# Designing a minibinder for bacterial D-ribose pyranase

Target sequence: MKEVGMLNAEISYAISRLGHMDEIIICDAGFPIPLGVKTIDISLAPNKPTLVEVLSELLKYFSVERAILADETRKLNPTRFNDIIGLFDKSVEVETISHAELKQRSRSVKAVVRTGDFTAYSNVLLVSGAGSRWYVEER

Starting binder: SSLMKQLPPEEKRKRGNFLAFMKSLFRKLIAAKSKKEQEKIFDKALKDRPEYAETIQNFKDVAMKAEMEDFKEYIQDRIERIKQMQPALQ

Backbone model:
Amino acid sequence: MKEVGMLNAEISYAISRLGHMDEIIICDAGFPIPLGVKTIDISLAPNKPTLVEVLSELLKYFSVERAILADETRKLNPTRFNDIIGLFDKSVEVETISHAELKQRSRSVKAVVRTGDFTAYSNVLLVSGAGSRWYVEER
Amino acid sequence: SSLMKQLPPEEKRKRGNFLAFMKSLFRKLIAAKSKKEQEKIFDKALKDRPEYAETIQNFKDVAMKAEMEDFKEYIQDRIERIKQMQPALQ
Repeated sequence: MKEVGMLNAEISYAISRLGHMDEIIICDAGFPIPLGVKTIDISLAPNKPTLVEVLSELLKYFSVERAILADETRKLNPTRFNDIIGLFDKSVEVETISHAELKQRSRSVKAVVRTGDFTAYSNVLLVSGAGSRWYVEER
Repeated sequence: SSLMKQLPPEEKRKRGNFLAFMKSLFRKLIAAKSKKEQEKIFDKALKDRPEYAETIQNFKDVAMKAEMEDFKEYIQDRIERIKQMQPALQ
């Protein structure tokens, strides 16, 4: 291995352990993460890192089959919605659910990555694709 | 180690100032009785803290489009999260 991977070891470990259809959330600074859910808090300062920055980097190492955002993001903050979905390859299925449903769904994800992003409704649930490995070792 | 524990004191202070301001703003928005009152609260916030303008404006744009009670419930979660973050910045 001659390339530098994702520098955050905790995120790298979490994504390396995802099986097909496992779910993770990348969330904004204010998202109410349930007790007992694995939380990787990388928030440093207000809007640092942004969700878009984290997601853009993560997608270099993580294959996504489906992305789930809040209905409220699409309706109320369409600029942020478009910034997020614009990062995905065209093959990625995009769907929305209510913000309340996203909060409920967060109870069962494998991990949540908390960013410093204060932009409203800046959350995305990622469903792991079949090819979400292979950046480090072969099987 | 946590990056939060390694922050220089001045960076802790800047983040603490931002969180305190946003919490105060959100509390005023929850207490407001109309969107017109909320709009005035946002406009004053933009005048008082132009360095936070991007974040304040984003919440204003969302609030003016949202159902008022849905927005209040949404920002209540933000208040609760800020309360959790503030001790680490003391």

All structures and binding effects here come from computation rather than measurement.

## Leu19 to Phe

Problem: Binder Leu19, in helix 2, rests against target Phe118. Does a Phe replacement bind more tightly or more loosely?

Solution: Neither; predicted binding is similar. The ring adds target Pro46, to no apparent benefit.

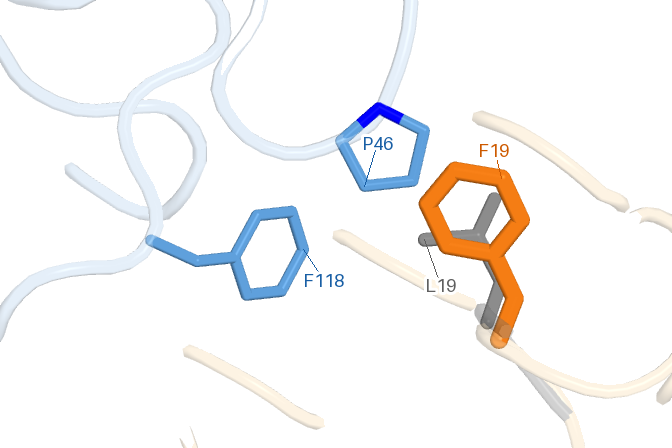
Leu19 to Phe beside target Pro46 and Phe118, with the old side chain gray, the new orange and target residues blue. Dashes in these pictures mark polar contacts in a single prediction; only those that persist from model to model count as bonds in the text.

## Leu19 to Met

Problem: Does replacing the same leucine with Met reduce affinity?

Solution: No, predicted affinity seems steady. Met also meets target Phe118, suggesting that various hydrophobic side chains serve here.

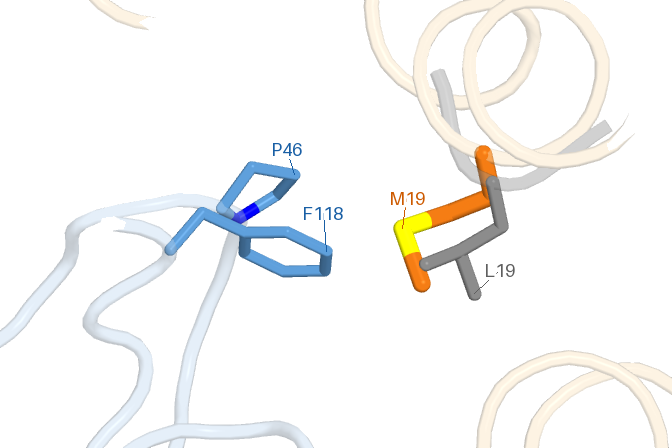
Leu19 to Met, with target Pro46 and Phe118.

## Arg15 to Trp

Problem: Binder Arg15, in helix 2, hydrogen-bonds to the target's Leu44 backbone and touches Ala45 and Pro46. True or false: Trp would favor binding.

Solution: False; modelled binding is about unchanged. Trp keeps those contacts and packs against target Leu44 and Gly116, but losses elsewhere, including binder Arg81's salt bridge, may offset that.

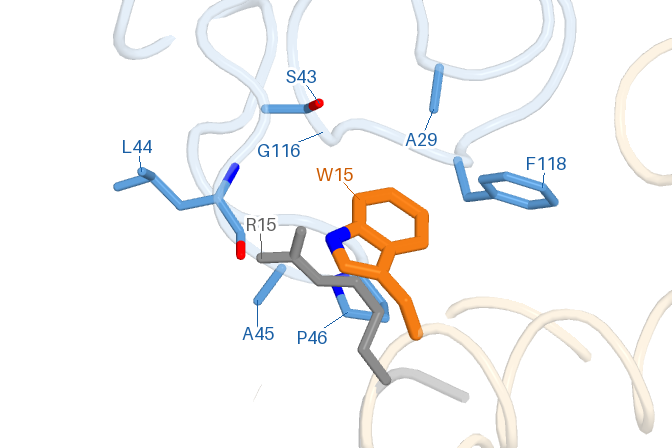
Arg15 to Trp, with target Leu44, Ala45, Pro46 and Gly116.

## Arg81 to Leu

Problem: Binder Arg81, in helix 5, pairs with target Asp41, hydrogen-bonds to Ala29's backbone, and touches Gly30 and the similarly charged Arg114. Does Leu undermine the working design?

Solution: Yes, predicted binding weakens. Leu keeps the packing and removes the charge conflict, but losing the polar bonds probably costs more.

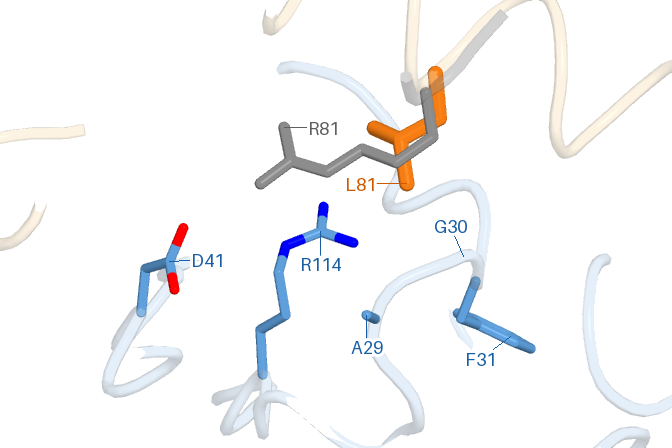
Arg81 to Leu, with target Ala29, Gly30, Asp41 and Arg114.

## Leu3 to Tyr

Problem: Binder Leu3, in helix 1, has no consistent target contact. Does Tyr tighten or loosen binding?

Solution: Neither, by prediction. The ring only grazes target Leu44.

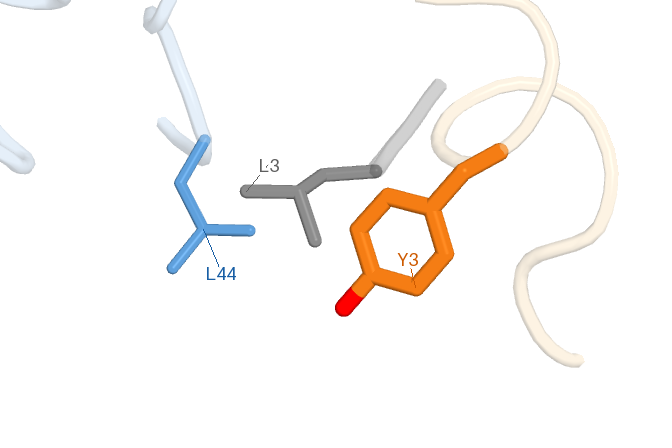
Leu3 to Tyr, with target Leu44.

## Val62 to Ile

Problem: Binder Val62, in helix 4, nestles among target Leu76, Asn77, Ala120 and Tyr121. Does Ile reduce affinity?

Solution: Yes, computed affinity seems to decrease. Ile keeps the same neighbors, but binder Arg78 loses its hydrogen bond to target Gly30. The extra carbon may nudge a snug interface out of alignment.

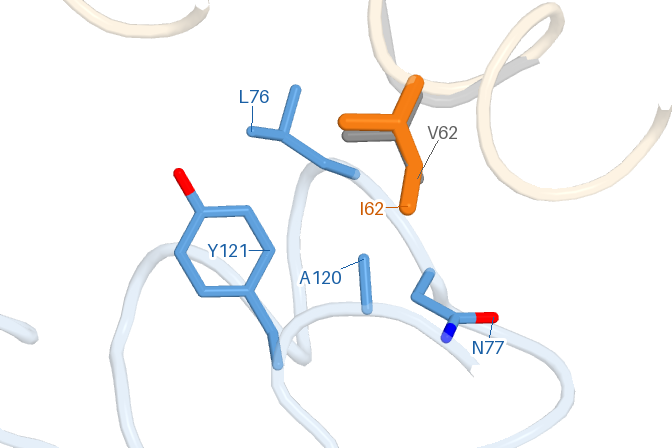
Val62 to Ile, with target Leu76, Asn77, Ala120 and Tyr121.

## Lys65 to Phe

Problem: Binder Lys65, in helix 4, lies against target Leu76. True or false: Phe would favor binding.

Solution: False; it is predicted to disfavor binding strongly. This candidate has no reliable bound structure, so contacts cannot explain why.

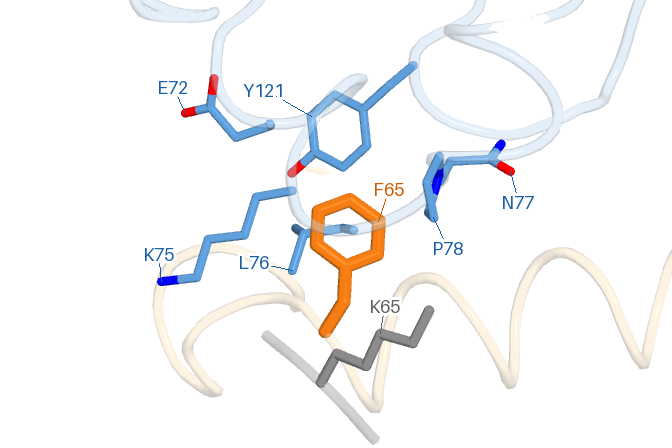
Lys65 to Phe, overlaid on the earlier design's pose, with target Lys75 and Leu76.

## Asn58 to Phe

Problem: Binder Asn58, in helix 4, hydrogen-bonds to target Asn77 and the Ala120 backbone while touching Thr119. Does Phe undermine this arrangement?

Solution: Yes, predicted binding falls sharply. The ring touches the same residues but cannot supply the amide's hydrogen bonds, which likely anchor this helix.

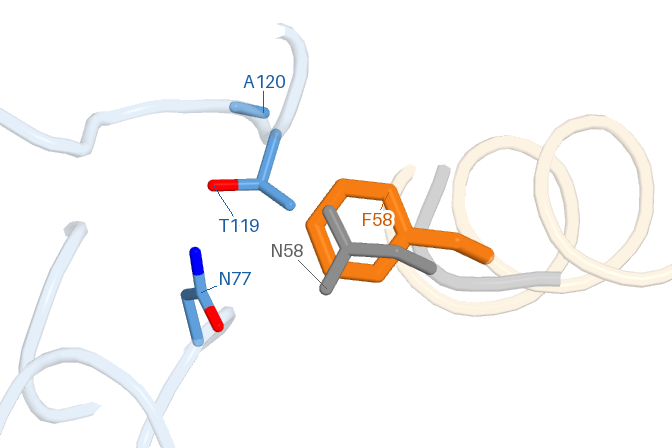
Asn58 to Phe, with target Asn77, Thr119 and Ala120.

## Val62 to Phe

Problem: With Phe in binder Val62's place among target Leu76, Asn77, Ala120 and Tyr121, is binding tighter or looser?

Solution: Much looser, by prediction. Phe loses Asn77, and binder helix 5 loses contact with target Pro32, His99 and Lys103. As with Ile, the site appears to resist added bulk.

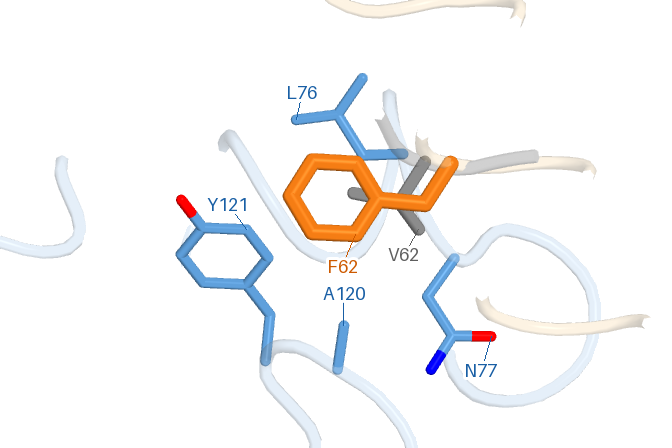
Val62 to Phe, with target Leu76, Asn77, Ala120 and Tyr121.

## Leu3 to Trp

Problem: Binder Leu3 still lacks a steady target partner. Does Trp reduce affinity?

Solution: No, expected affinity seems level. Trp reaches target Ser43 and Leu44, but these contacts apparently add little.

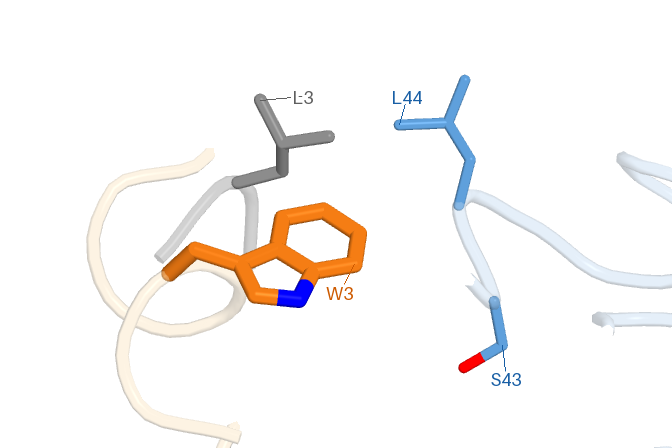
Leu3 to Trp, with the old binder overlaid on the new pose beside target Ser43 and Leu44.

## Asn58 to Lys

Problem: True or false: replacing binder Asn58, which hydrogen-bonds to target Asn77 and Ala120, with Lys would favor binding.

Solution: False; predicted binding is far weaker. Lys makes neither bond and merely brushes target Thr119. Polarity alone seems insufficient without Asn's length and geometry.

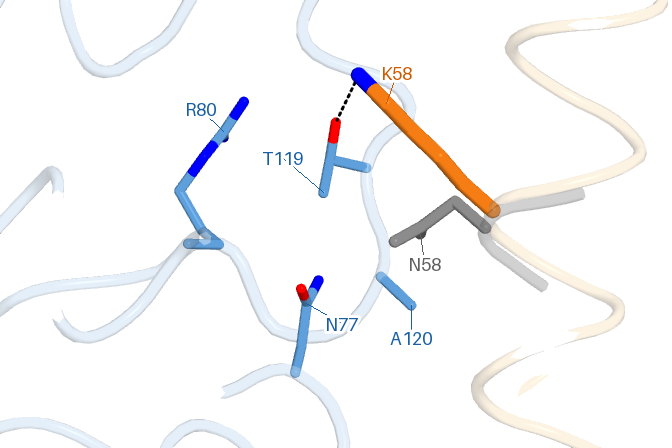
Asn58 to Lys, with target Asn77, Arg80, Thr119 and Ala120.

## Arg15 to Phe

Problem: Binder Arg15 contacts target Leu44, Ala45 and Pro46. Does Phe undermine the working design, which is still the starting sequence?

Solution: No, it improves predicted binding and is carried forward. Phe gives up the backbone hydrogen bond but packs against all these residues and target Phe118. A compact ring may fit this hydrophobic patch better than the larger Trp.

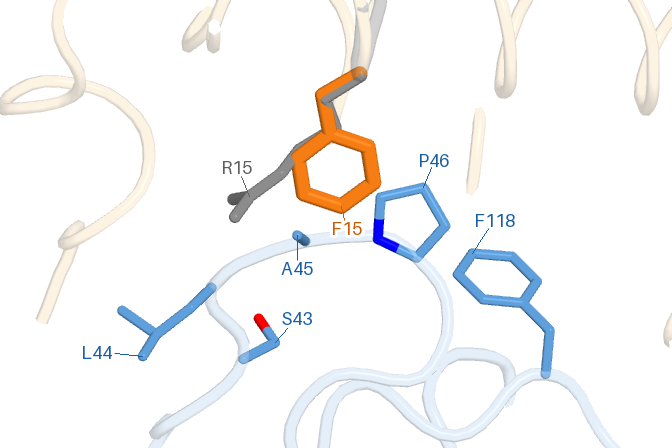
Arg15 to Phe, with target Leu44, Ala45, Pro46 and Phe118.

## Leu3 to Met

Problem: In the new working design, binder Leu3 touches the target's Glu3, Leu7, Ile42 and Leu44. Does Met bind more tightly or more loosely?

Solution: Neither; this candidate is expected to bind about as well. It adds target Met6, yet the position again seems indifferent.

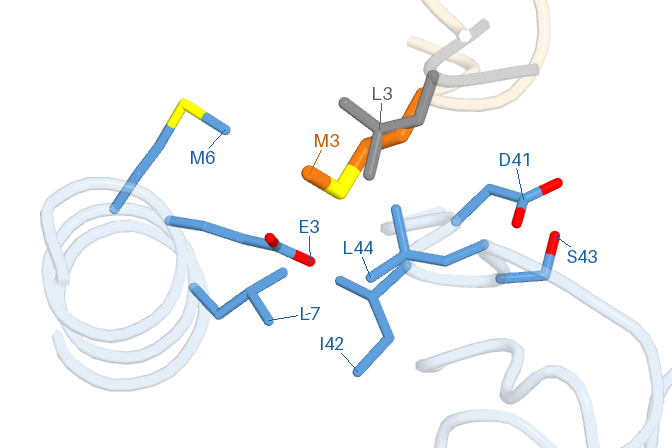
Leu3 to Met, with target Glu3, Met6, Leu7, Ile42 and Leu44.

## Leu19 to Glu

Problem: Binder Leu19 still leans on target Phe118. Does Glu reduce affinity?

Solution: Yes, predicted affinity drops steeply. Glu hardly reaches Phe118. Unlike Leu, Phe or Met, it carries a charge that is probably costly to shield from water beside this ring.

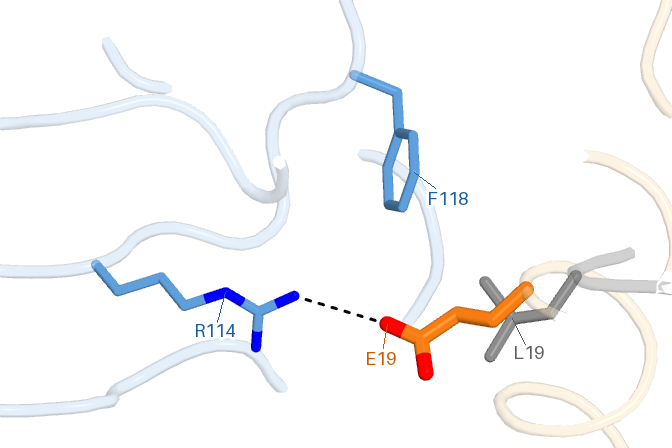
Leu19 to Glu, with target Arg114 and Phe118.

## Leu7 to Ser

Problem: Binder Leu7, in a loop, lightly touches target Leu44. True or false: Ser would favor binding.

Solution: False; modelled binding weakens. Ser makes no lasting target contact, and binder Phe15 loses target Leu44. The binder's leucine may help hold this hydrophobic cluster together.

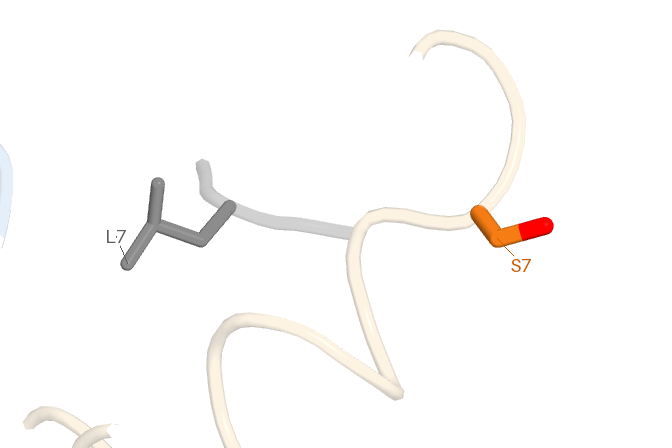
Leu7 to Ser, with the old binder overlaid on the new pose and no target residue near enough to draw.

## Met85 to Trp

Problem: Binder Met85, in helix 5, skims target Phe118. Does Trp undermine the working design?

Solution: Yes, predicted binding suffers, although Trp packs against target Ala29 and Phe118. The contacts offer no clear explanation.

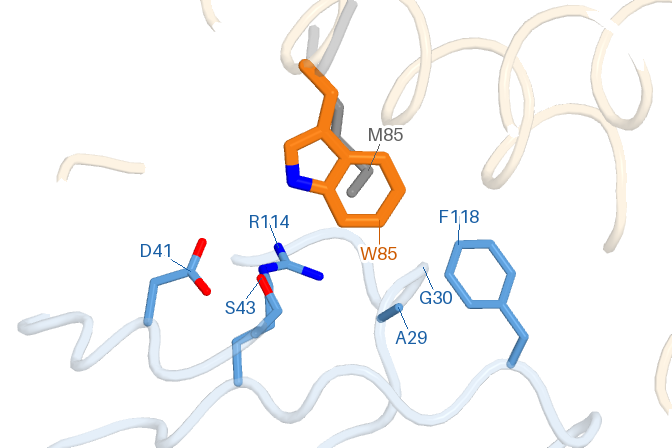
Met85 to Trp, with target Ala29 and Phe118.

## Arg78 to Trp

Problem: Binder Arg78, in helix 5, touches target Gly30 and hydrogen-bonds to its backbone; its initial salt bridge to target Asp28 is already absent. Does Trp tighten or loosen binding?

Solution: It tightens predicted binding and joins the working design. Trp spreads across target Asp28, Ala29, Gly30 and Phe118, while binder Tyr74 regains target Ala120. Broad packing likely outweighs the lost hydrogen bond.

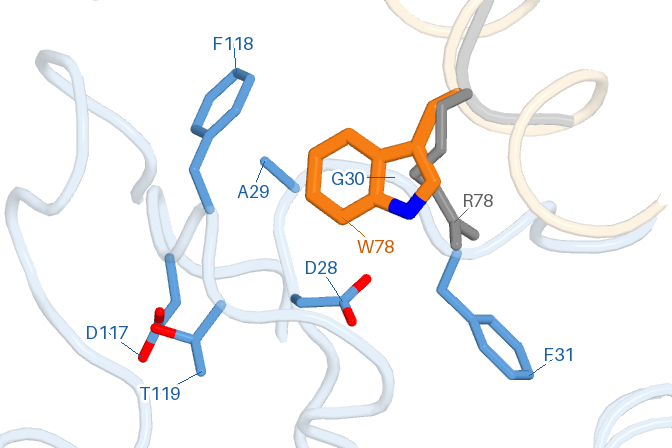
Arg78 to Trp, with target Asp28, Ala29, Gly30 and Phe118.

## Arg81 to His

Problem: Binder Arg81 still bonds with target Ala29 and Asp41 beside Gly30 and Arg114. Does His reduce affinity?

Solution: No, computed affinity seems steady. His touches and hydrogen-bonds to target Arg114. That bond, plus reduced charge repulsion, may balance the lost contacts.

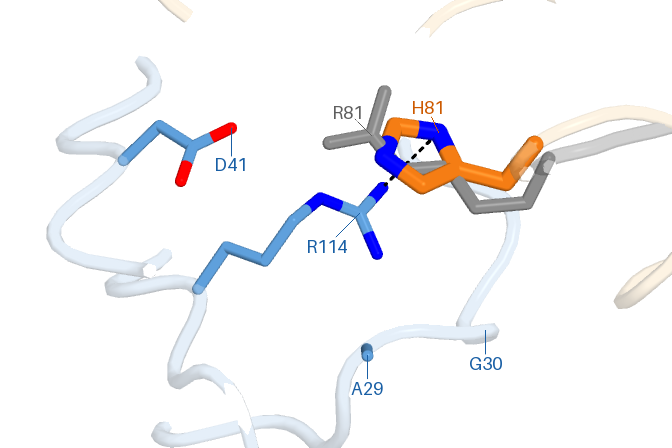
Arg81 to His, with target Ala29, Gly30, Asp41 and Arg114.

## Arg81 to Ser

Problem: True or false: replacing binder Arg81, the partner of target Ala29 and Asp41, with Ser would favor binding.

Solution: False; predicted binding stays about the same, so Arg remains. Ser hydrogen-bonds to the backbone of target Gly30 and Phe31, and binder Ser1 gains bonds to target Glu10, Thr39 and Asp41. Hydrogen bonding may matter more than charge at position 81, though Leu is tested only in an earlier background.

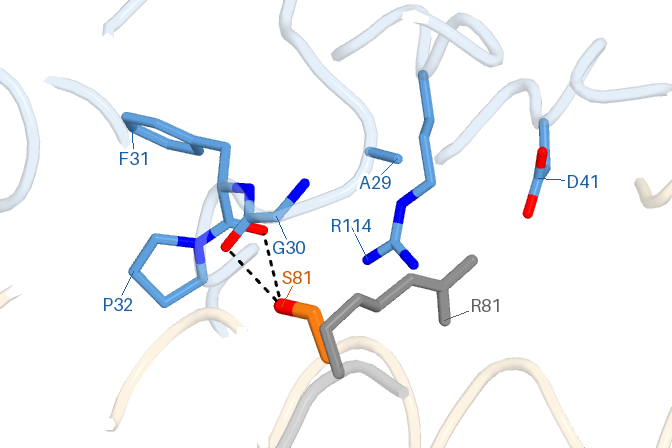
Arg81 to Ser, with target Gly30, Phe31, Asp41 and Arg114.

## The final design

The best design combines Arg15 to Phe with Arg78 to Trp. It is predicted to bind far better than the start, with a confidently modelled interface.

Final sequence: SSLMKQLPPEEKRKFGNFLAFMKSLFRKLIAAKSKKEQEKIFDKALKDRPEYAETIQNFKDVAMKAEMEDFKEYIQDWIERIKQMQPALQ

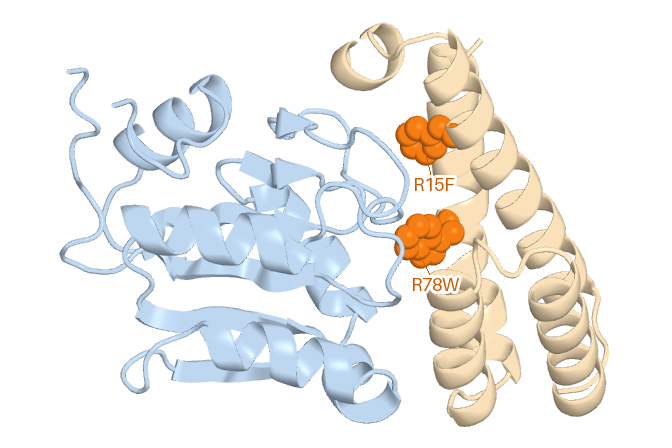
The final complex, with the target pale blue, the binder pale orange and the changed side chains as orange spheres.

## What this target wants

The predictions favor hydrophobic packing around target Phe118 and its neighbors. On the binder, that means Phe15 against target Leu44 through Pro46, Trp78 across target Asp28 through Gly30, and Leu, Met or Phe at position 19. Binder Leu7 is worth keeping, while position 3 tolerates several large side chains.

In binder helix 4, they favor Asn58 for its hydrogen bonds, small Val62 for its fit, and Lys over Phe at 65. Position 81 seems to want a hydrogen-bonding side chain, whether Arg, His or Ser.

They disfavor Glu at binder position 19, Ser at 7, Phe or Lys at 58, Leu at 81, and extra bulk at 62 or 85. Added contacts alone do not ensure better predicted binding: each side chain has to suit its site.